The binder covers a mostly helical surface of an HPr family phosphocarrier protein from an unclassified Paenibacillus, where exposed nonpolar side chains lie beside arginines and short loops. It is a 65-residue minibinder that meets this surface with its first two helices. All structures and binding effects described here are computed, and none is measured.

Target sequence: MITIQLKVKSRLHARLCVIISKRAETYLSRMHLSYDGKIAELRSTISLMLLGVQEGSKVQLDVQGADEVLAVAEMQQLLEGLTDEGFGG

Starting binder: SLREEIDRILDKIYEKIEEVREKGKLSKRKKRKIDEIYYILTMNDELSREEVEKLIEKIKAILAQ

Predicted complex (target, then binder):
């Protein structure tokens, strides 16, 4: 299992949560995002939304599975790079 | 635009979803159903206004169960 801390630039509203969950489905690993004492599976859009991640928040990503090294690298790049269509904030 | 309206409506529905969760009425089955609808609303760019409204009402109905 690989655990990392990362910073999310934008609030995780519905569209971004769908992007995250759809990308997460392409990997074999189980993945969880932790924020403010809450935990969400990356494959669940609604669970991600319920975390309430705000602009510029630090979150913890946990990745466990056969492809965990690839999955953590790709998901970190996605999560840190997400923006709301050019609106920083 | 219709995309902007969808995003706005989904943000407001978030408040209702959180309310249902706090009451202990947001089952795993309800979450899975709503996830599927959220996926359609955000990923399908060819939805008509009528189709969007129908999907929104479906989310509301699931939350009211």
């Amino acid at each position: 299992m690989i655990t990392i801390q990362l910073k999310v630039k934008s609030r995780l509203h519905a569209r971004l949560c769908v992007i995250i969950s759809k990308r997460a489905e392409t990997y074999l690993s189980r993945m969880h995002l932790s924020y403010d004492g809450k935990i969400a599976e990356l494959r669940s859009t609604i669970s991600l939304m319920l975390l309430g991640v705000q602009e510029g928040s630090k979150v913890q990503l946990d990745v466990q599975g056969a492809d965990e090294v690839l999955a953590v690298a790709e998901m970190q790049q996605l999560l840190e790079g997400l923006t709301d269509e050019g609106f920083g904030g | 635009s219709l995309r902007e309206e969808i995003d706005r409506i989904l943000d407001k529905i978030y408040e209702k979803i959180e309310e249902v969760r706090e009451k202990g009425k947001l089952s795993k089955r309800k979450k899975r159903k709503i996830d599927e609808i959220y996926y359609i609303l955000t990923m399908n760019d060819e939805l008509s206004r009528e189709e969007v409204e129908k999907l929104i009402e479906k989310i509301k109905a699931i939350l009211a169960q």

In the starting model, binder helix 1 runs from the target's Arg11, Ala14 and Arg15 toward Ile46, Met49 and Leu50. Helix 2 lies against the target's Thr45 and Ile46 and continues to Val18 and Lys22. Each mutant is made from the best design so far, called the reference, and compared with it. All replacements are in the binder.

If D7S, Y14N and T42S are made, binding is likely to be poorer. In the reference, Asp7 forms a salt bridge with the target's Arg15, Tyr14 rests on target Met49 and Leu50, and Thr42 lies against target Arg15 and Val18. The mutant has no dependable pose. Lost charge and lost bulk could both contribute.

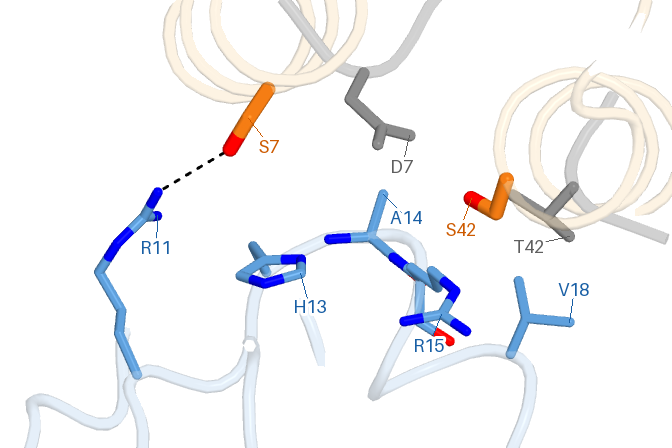
T42S and D7S near target Ala14, Arg15 and Val18, with old side chains gray, new ones orange and target residues blue. Dashes in these pictures mark polar contacts in a single prediction; the text follows the consensus of the predictions, so the two can differ.

R3K with L10I is likely, relative to the reference, detrimental to binding. Arg3 lies against the target's Arg15 despite their like charges, and Leu10 touches target Ala14. Lysine keeps the charge and isoleucine the size, yet the mutant cannot be placed reliably. Shape may matter at either position.

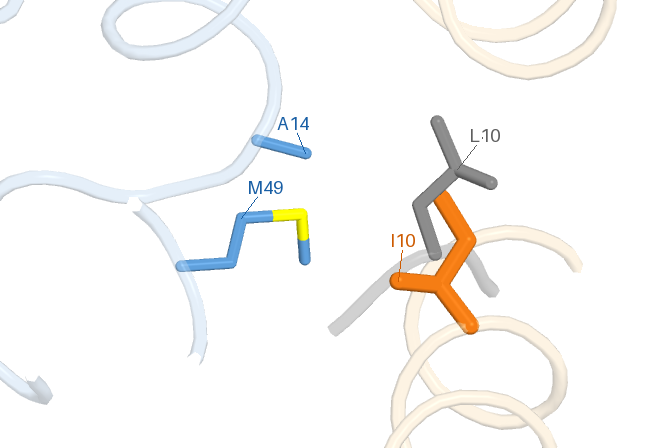
L10I beside target Ala14 and Met49.

The mutant with Y39A and T42I is predicted to be a far better binder than the reference. Ile42 keeps threonine's contacts with target Arg15 and Val18, while Ala39 only grazes Val18 and Lys22, the lysine on which Tyr39 rested. Binder Asp11 gains a hydrogen bond to the backbone of target Ala14, and Leu10 loses its packing there. A fully nonpolar side chain plausibly suits Val18 and the aliphatic stem of Arg15, although removing the tyrosine may also help. Both replacements enter the reference.

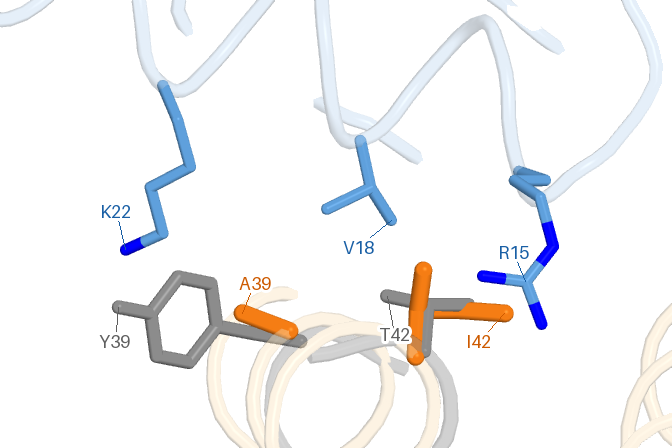
T42I and Y39A with target Arg15, Val18 and Lys22.

Model output for L26Y with M43V: severely impaired binding. Leu26, in a binder loop, only brushes target Ile46 and Leu50, whereas Met43 packs against target Val18 and Lys22. No clear pose emerges. Valine may lack methionine's reach, or tyrosine may disturb the loop.

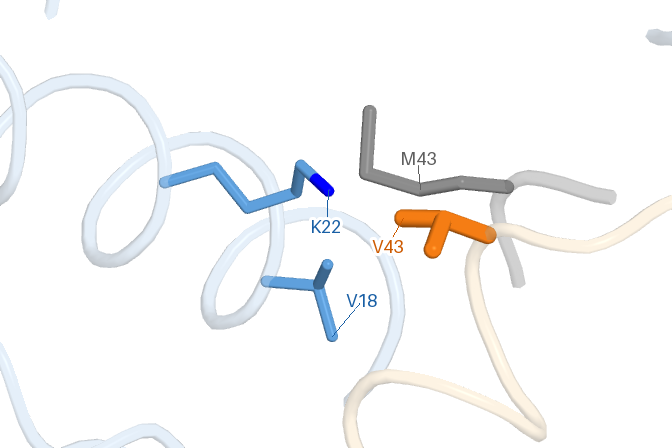
M43V beside target Val18 and Lys22.

Swapping in D11I and D35T is expected to leave a much weaker binder. Asp11 pairs with the target's Arg11 and hydrogen-bonds to its Ala14 backbone. Asp35 hydrogen-bonds to target Ser44 and to the backbone of Thr45 and Ile46, at the start of a helix. Both carboxylates are gone in the mutant, which may explain why its placement is uncertain.

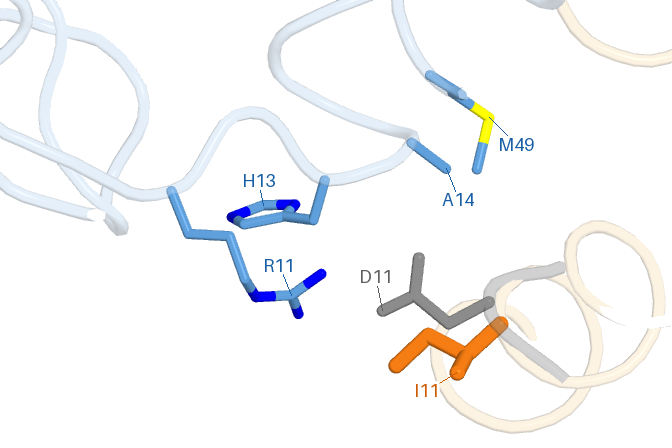
D11I, laid onto the reference pose, near target Arg11, His13 and Ala14.

I17F with I42V is likely a large setback. Ile17 sits on target Ile46 and Leu50, and Ile42 on target Arg15 and Val18. Both positions stay nonpolar, one growing and the other shrinking, but the model finds no convincing arrangement. The contacts do not reveal which replacement is responsible.

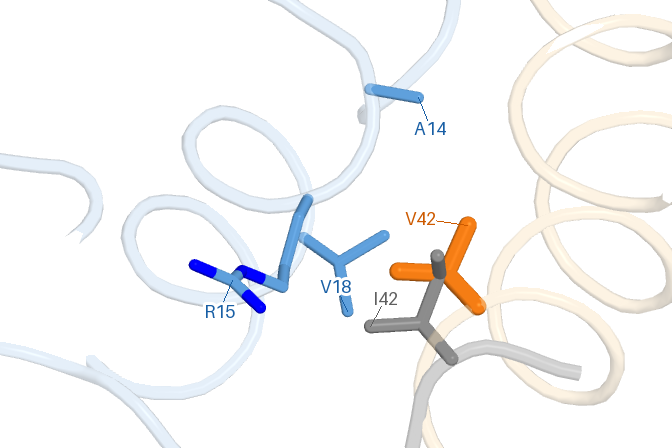
I42V near target Ala14, Arg15 and Val18.

If D7E, L10V and Y38Q are made, binding is likely to be far poorer. Asp7 bridges to the target's Arg15, and Leu10 now only skims target Ala14 and Met49. Tyr38 is central, spanning target Ala14, Thr45, Ile46 and Met49. The mutant docks unreliably. Trading that broad ring for a polar amide is a plausible cause, though the other replacements may share in it.

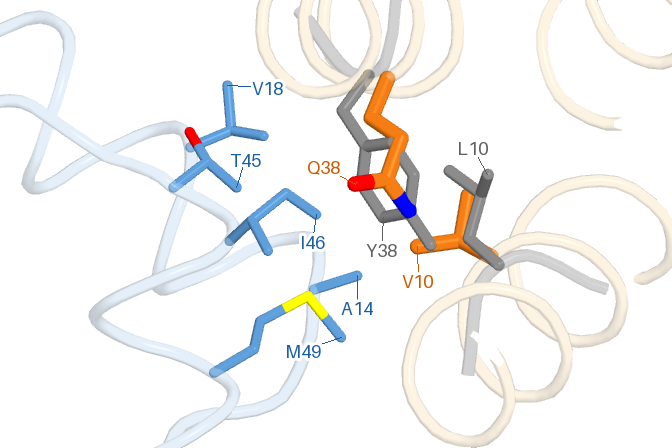
Y38Q and L10V, laid onto the reference pose, with target Ala14, Thr45, Ile46 and Met49.

D35W is likely, relative to the reference, highly detrimental to binding, and here the effect belongs to one position. Aspartate is well suited to accepting hydrogen bonds from target Ser44 and the exposed backbone amides of Thr45 and Ile46. Tryptophan cannot take over this helix-capping role and probably crowds the site. No credible pose remains.

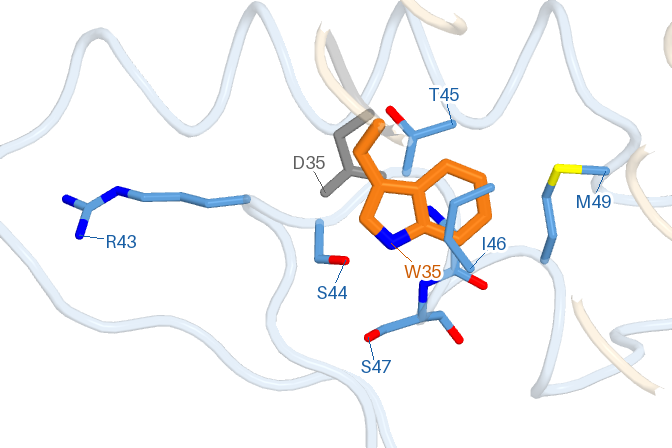
D35W, laid onto the reference pose, beside target Ser44, Thr45 and Ile46.

The mutant with I17V and R21V is predicted to be a much worse binder than the reference. Ile17 covers target Ile46 and Leu50, and Arg21 also leans on Leu50. With both shortened, the binding mode is unresolved. The valines may leave this nonpolar patch uncovered, and they are also less favorable in a helix.

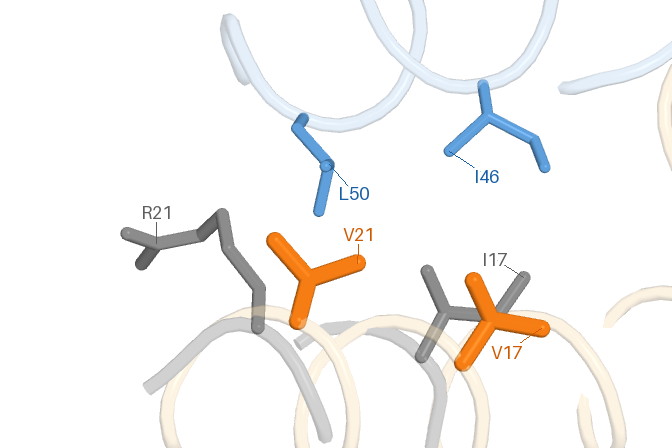
I17V and R21V with target Ile46 and Leu50.

Model output for D11G with D35Y: greatly impaired binding. Glycine removes the side chain that pairs with target Arg11 and can loosen helix 1. Tyrosine puts a bulky ring where Asp35 meets the backbone of target Thr45 and Ile46. The mutant has no trustworthy pose, as with the other replacements of Asp35.

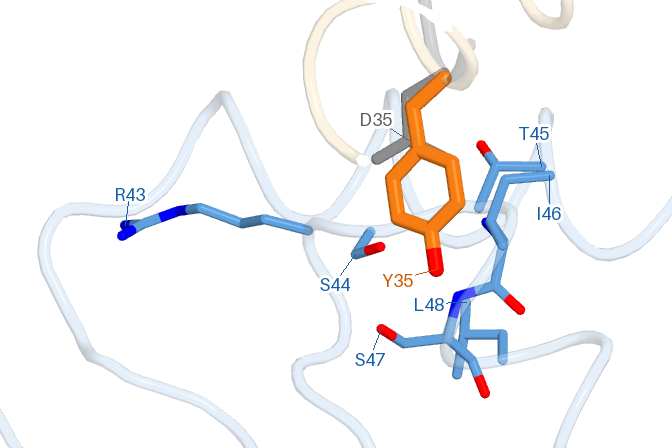
D35Y, laid onto the reference pose, near target Ser44, Thr45 and Ile46.

Swapping in D11V and Y14V is expected to leave a far weaker binder. Valine can neither reproduce Asp11's bonds to target Arg11 and Ala14 nor match Tyr14's spread over target Met49 and Leu50. Either loss could explain why the model cannot settle on a complex.

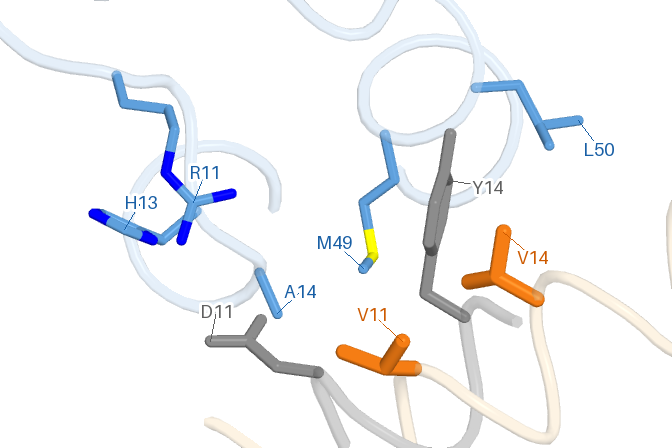
Y14V and D11V with target Arg11, Ala14, Met49 and Leu50.

I42E is likely a setback. Glu42 still packs against target Arg15 and Val18, and binder Tyr14 gains a hydrogen bond to the backbone of target Met49. However, Arg3 comes away from target Arg15, and Asp11 loses its bonds to target Arg11 and Ala14. An acid near an arginine looks attractive, but no salt bridge from Glu42 appears, suggesting that nonpolar packing is worth more here.

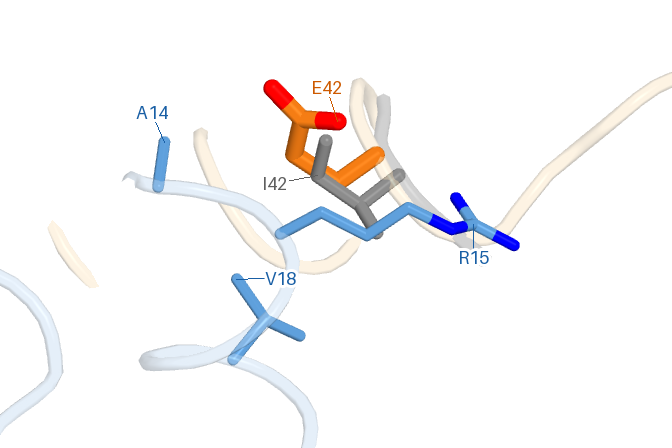
I42E near target Ala14, Arg15 and Val18.

If Y38K is made, binding is likely to be much poorer. The tyrosine ring lies across target Ala14, Thr45, Ile46 and Met49, and with lysine the pose becomes doubtful. A narrow, flexible chain probably fills this space badly while bringing a charge into largely nonpolar surroundings.

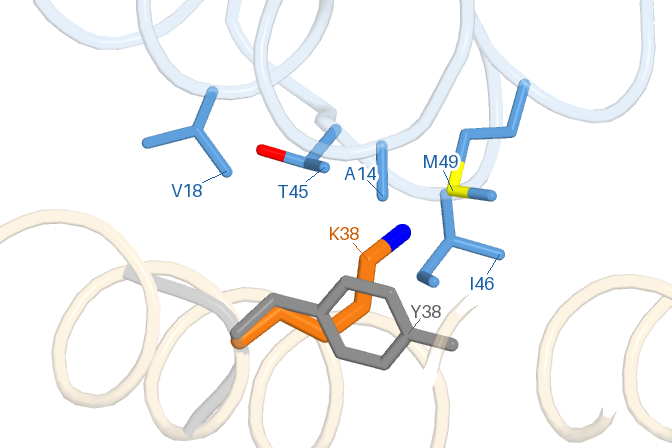
Y38K, laid onto the reference pose, among target Ala14, Thr45, Ile46 and Met49.

The combination of R3D, K28N and D35T is likely, relative to the reference, very detrimental to binding. Asp3 would remove the like-charge pairing with target Arg15, and Lys28 has no lasting target contact to lose. Even so, the mutant finds no reliable position. Suspicion falls on Thr35, which lacks the carboxylate that binds target Ser44, Thr45 and Ile46, but it is not tested alone.

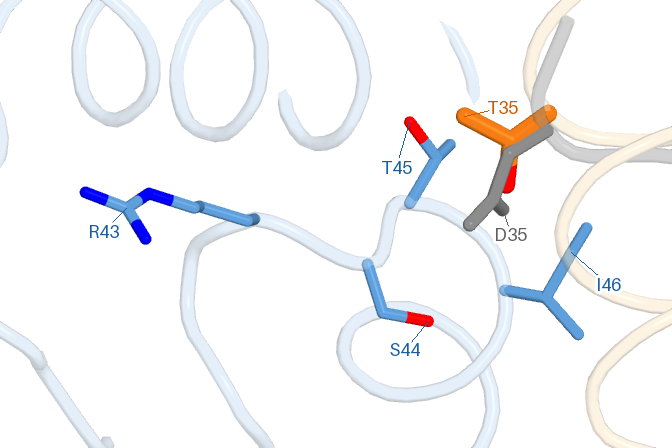
D35T beside target Ser44, Thr45 and Ile46.

The I34L mutant is predicted to be a far better binder than the reference. Leu34 packs on the target's Ile46, just as isoleucine does. Elsewhere, Leu10 regains its packing on target Ala14, while Asp11 gives up its hydrogen bond to that residue's backbone. These shifts hardly explain so large a gain. Leucine branches farther from the backbone, so it may fit Ile46 better and steady helix 2. I34L joins the reference.

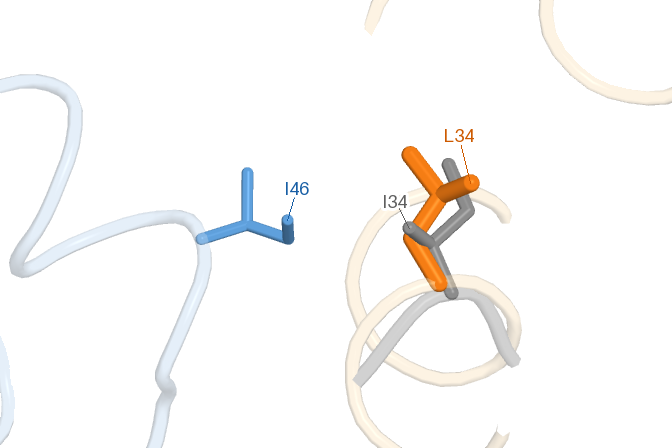
I34L against target Ile46.

Model output for L10S, D11N and E18W: strongly impaired binding. Ser10 and Asn11 make no steady contact, forfeiting the packing on target Ala14 and the salt bridge with target Arg11. Trp18 touches target Leu50, as Glu18 does. Binder Lys31 gains a hydrogen bond to target Ser47 and Asp35 gains packing on Ile46, but Tyr38 slips off Ala14 and Thr45. The new contacts apparently cannot offset the loosening around Ala14.

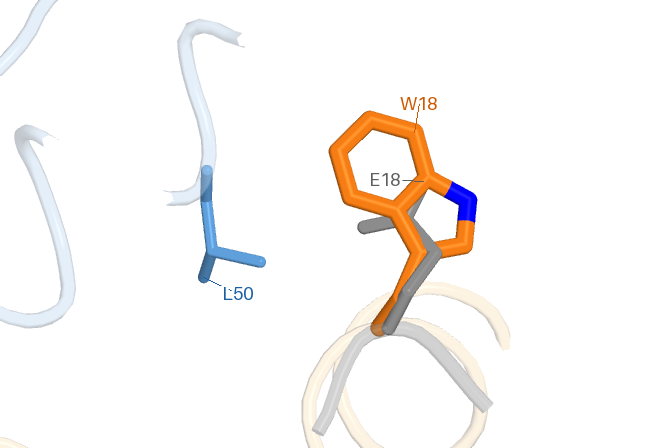
E18W beside target Leu50.

Swapping in D7E, D11E and I42R is expected to leave a much weaker binder. Asp7 lies against target Arg15, Asp11 pairs with target Arg11, and Ile42 covers target Arg15 and Val18. No firm pose is found. Arg42 would bring positive charge next to Arg15, and the longer acids may also fit poorly.

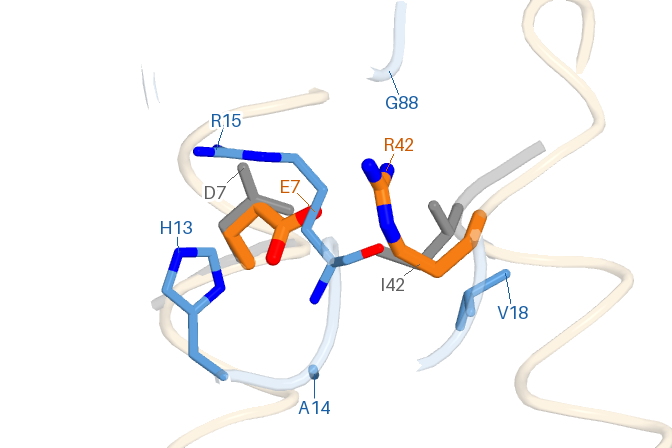
I42R and D7E near target Ala14, Arg15 and Val18.

The set I17Y, K31I and E36R is likely an improvement. Tyr17 keeps isoleucine's contacts with target Ile46 and Leu50 and extends to Met49. Ile31 packs on target Ile46 as lysine does, but without a charge. Position 36 has no steady target contact before or after. Fuller nonpolar coverage is a reasonable explanation, but the ring cannot be credited alone, particularly as Phe17 appears in an earlier mutant that fares badly. All three replacements pass into the reference.

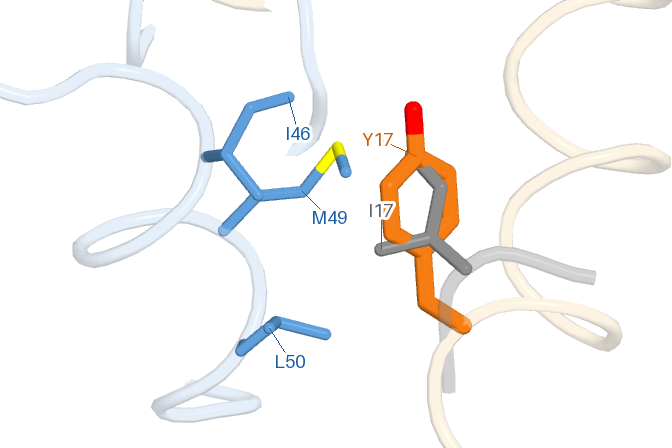
I17Y with target Ile46, Met49 and Leu50.

If L10V is made, binding is likely to be far poorer. Leu10 packs on the target's small Ala14, and with valine the binder has no assured placement. Isoleucine and serine here also occur in mutants predicted to be worse. Leucine's reach and its ease in a helix may both matter.

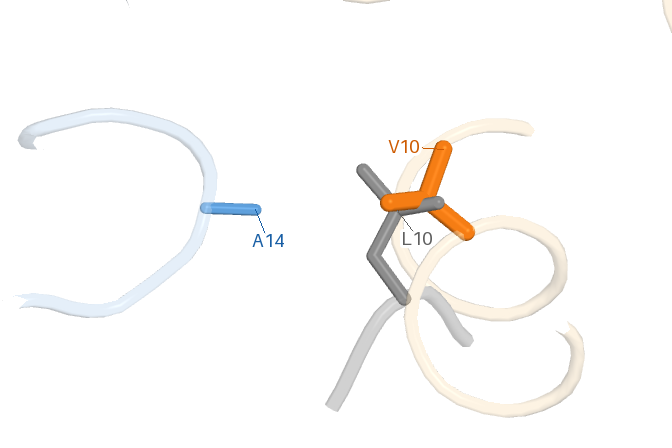
L10V beside target Ala14.

The best design overall carries I17Y, K31I, I34L, E36R, Y39A and T42I. Its interface is modelled with confidence, and it is predicted to bind far better than the starting binder.

Final binder: SLREEIDRILDKIYEKYEEVREKGKLSKRKIRKLDRIYAILIMNDELSREEVEKLIEKIKAILAQ

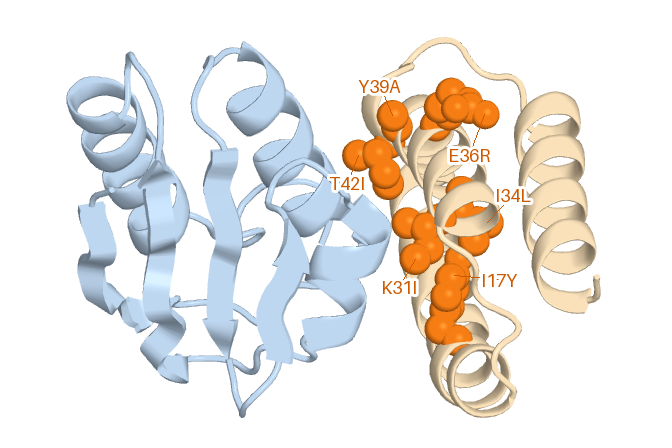
The whole final complex, with the target pale blue, the binder pale orange and side chains that differ from the start as orange spheres.

For this target, the predictions favor broad nonpolar coverage around a precise polar anchor. The anchor is binder Asp35, whose small carboxylate meets target Ser44 and the backbone of Thr45 and Ile46. Beside it, Tyr38 supplies a ring spanning target Ala14, Thr45, Ile46 and Met49, and Leu34 is preferred to isoleucine against Ile46. Tyr14, Tyr17 and Ile31 complete the cover of the target's Ile46, Met49 and Leu50 patch, although their separate contributions are untested.

Across the site, the predictions favor Leu10 on target Ala14 and a nonpolar Ile42 on target Arg15 and Val18, with Met43 alongside and a small residue accepted at position 39. Binder Asp7 and Asp11 pair with target Arg15 and Arg11, respectively, and are worth keeping, though they are only ever replaced along with other residues. The choices to avoid are bulk in place of the carboxylate at 35, loss of the ring at 38, charge at 42, and shorter side chains such as valine at 10.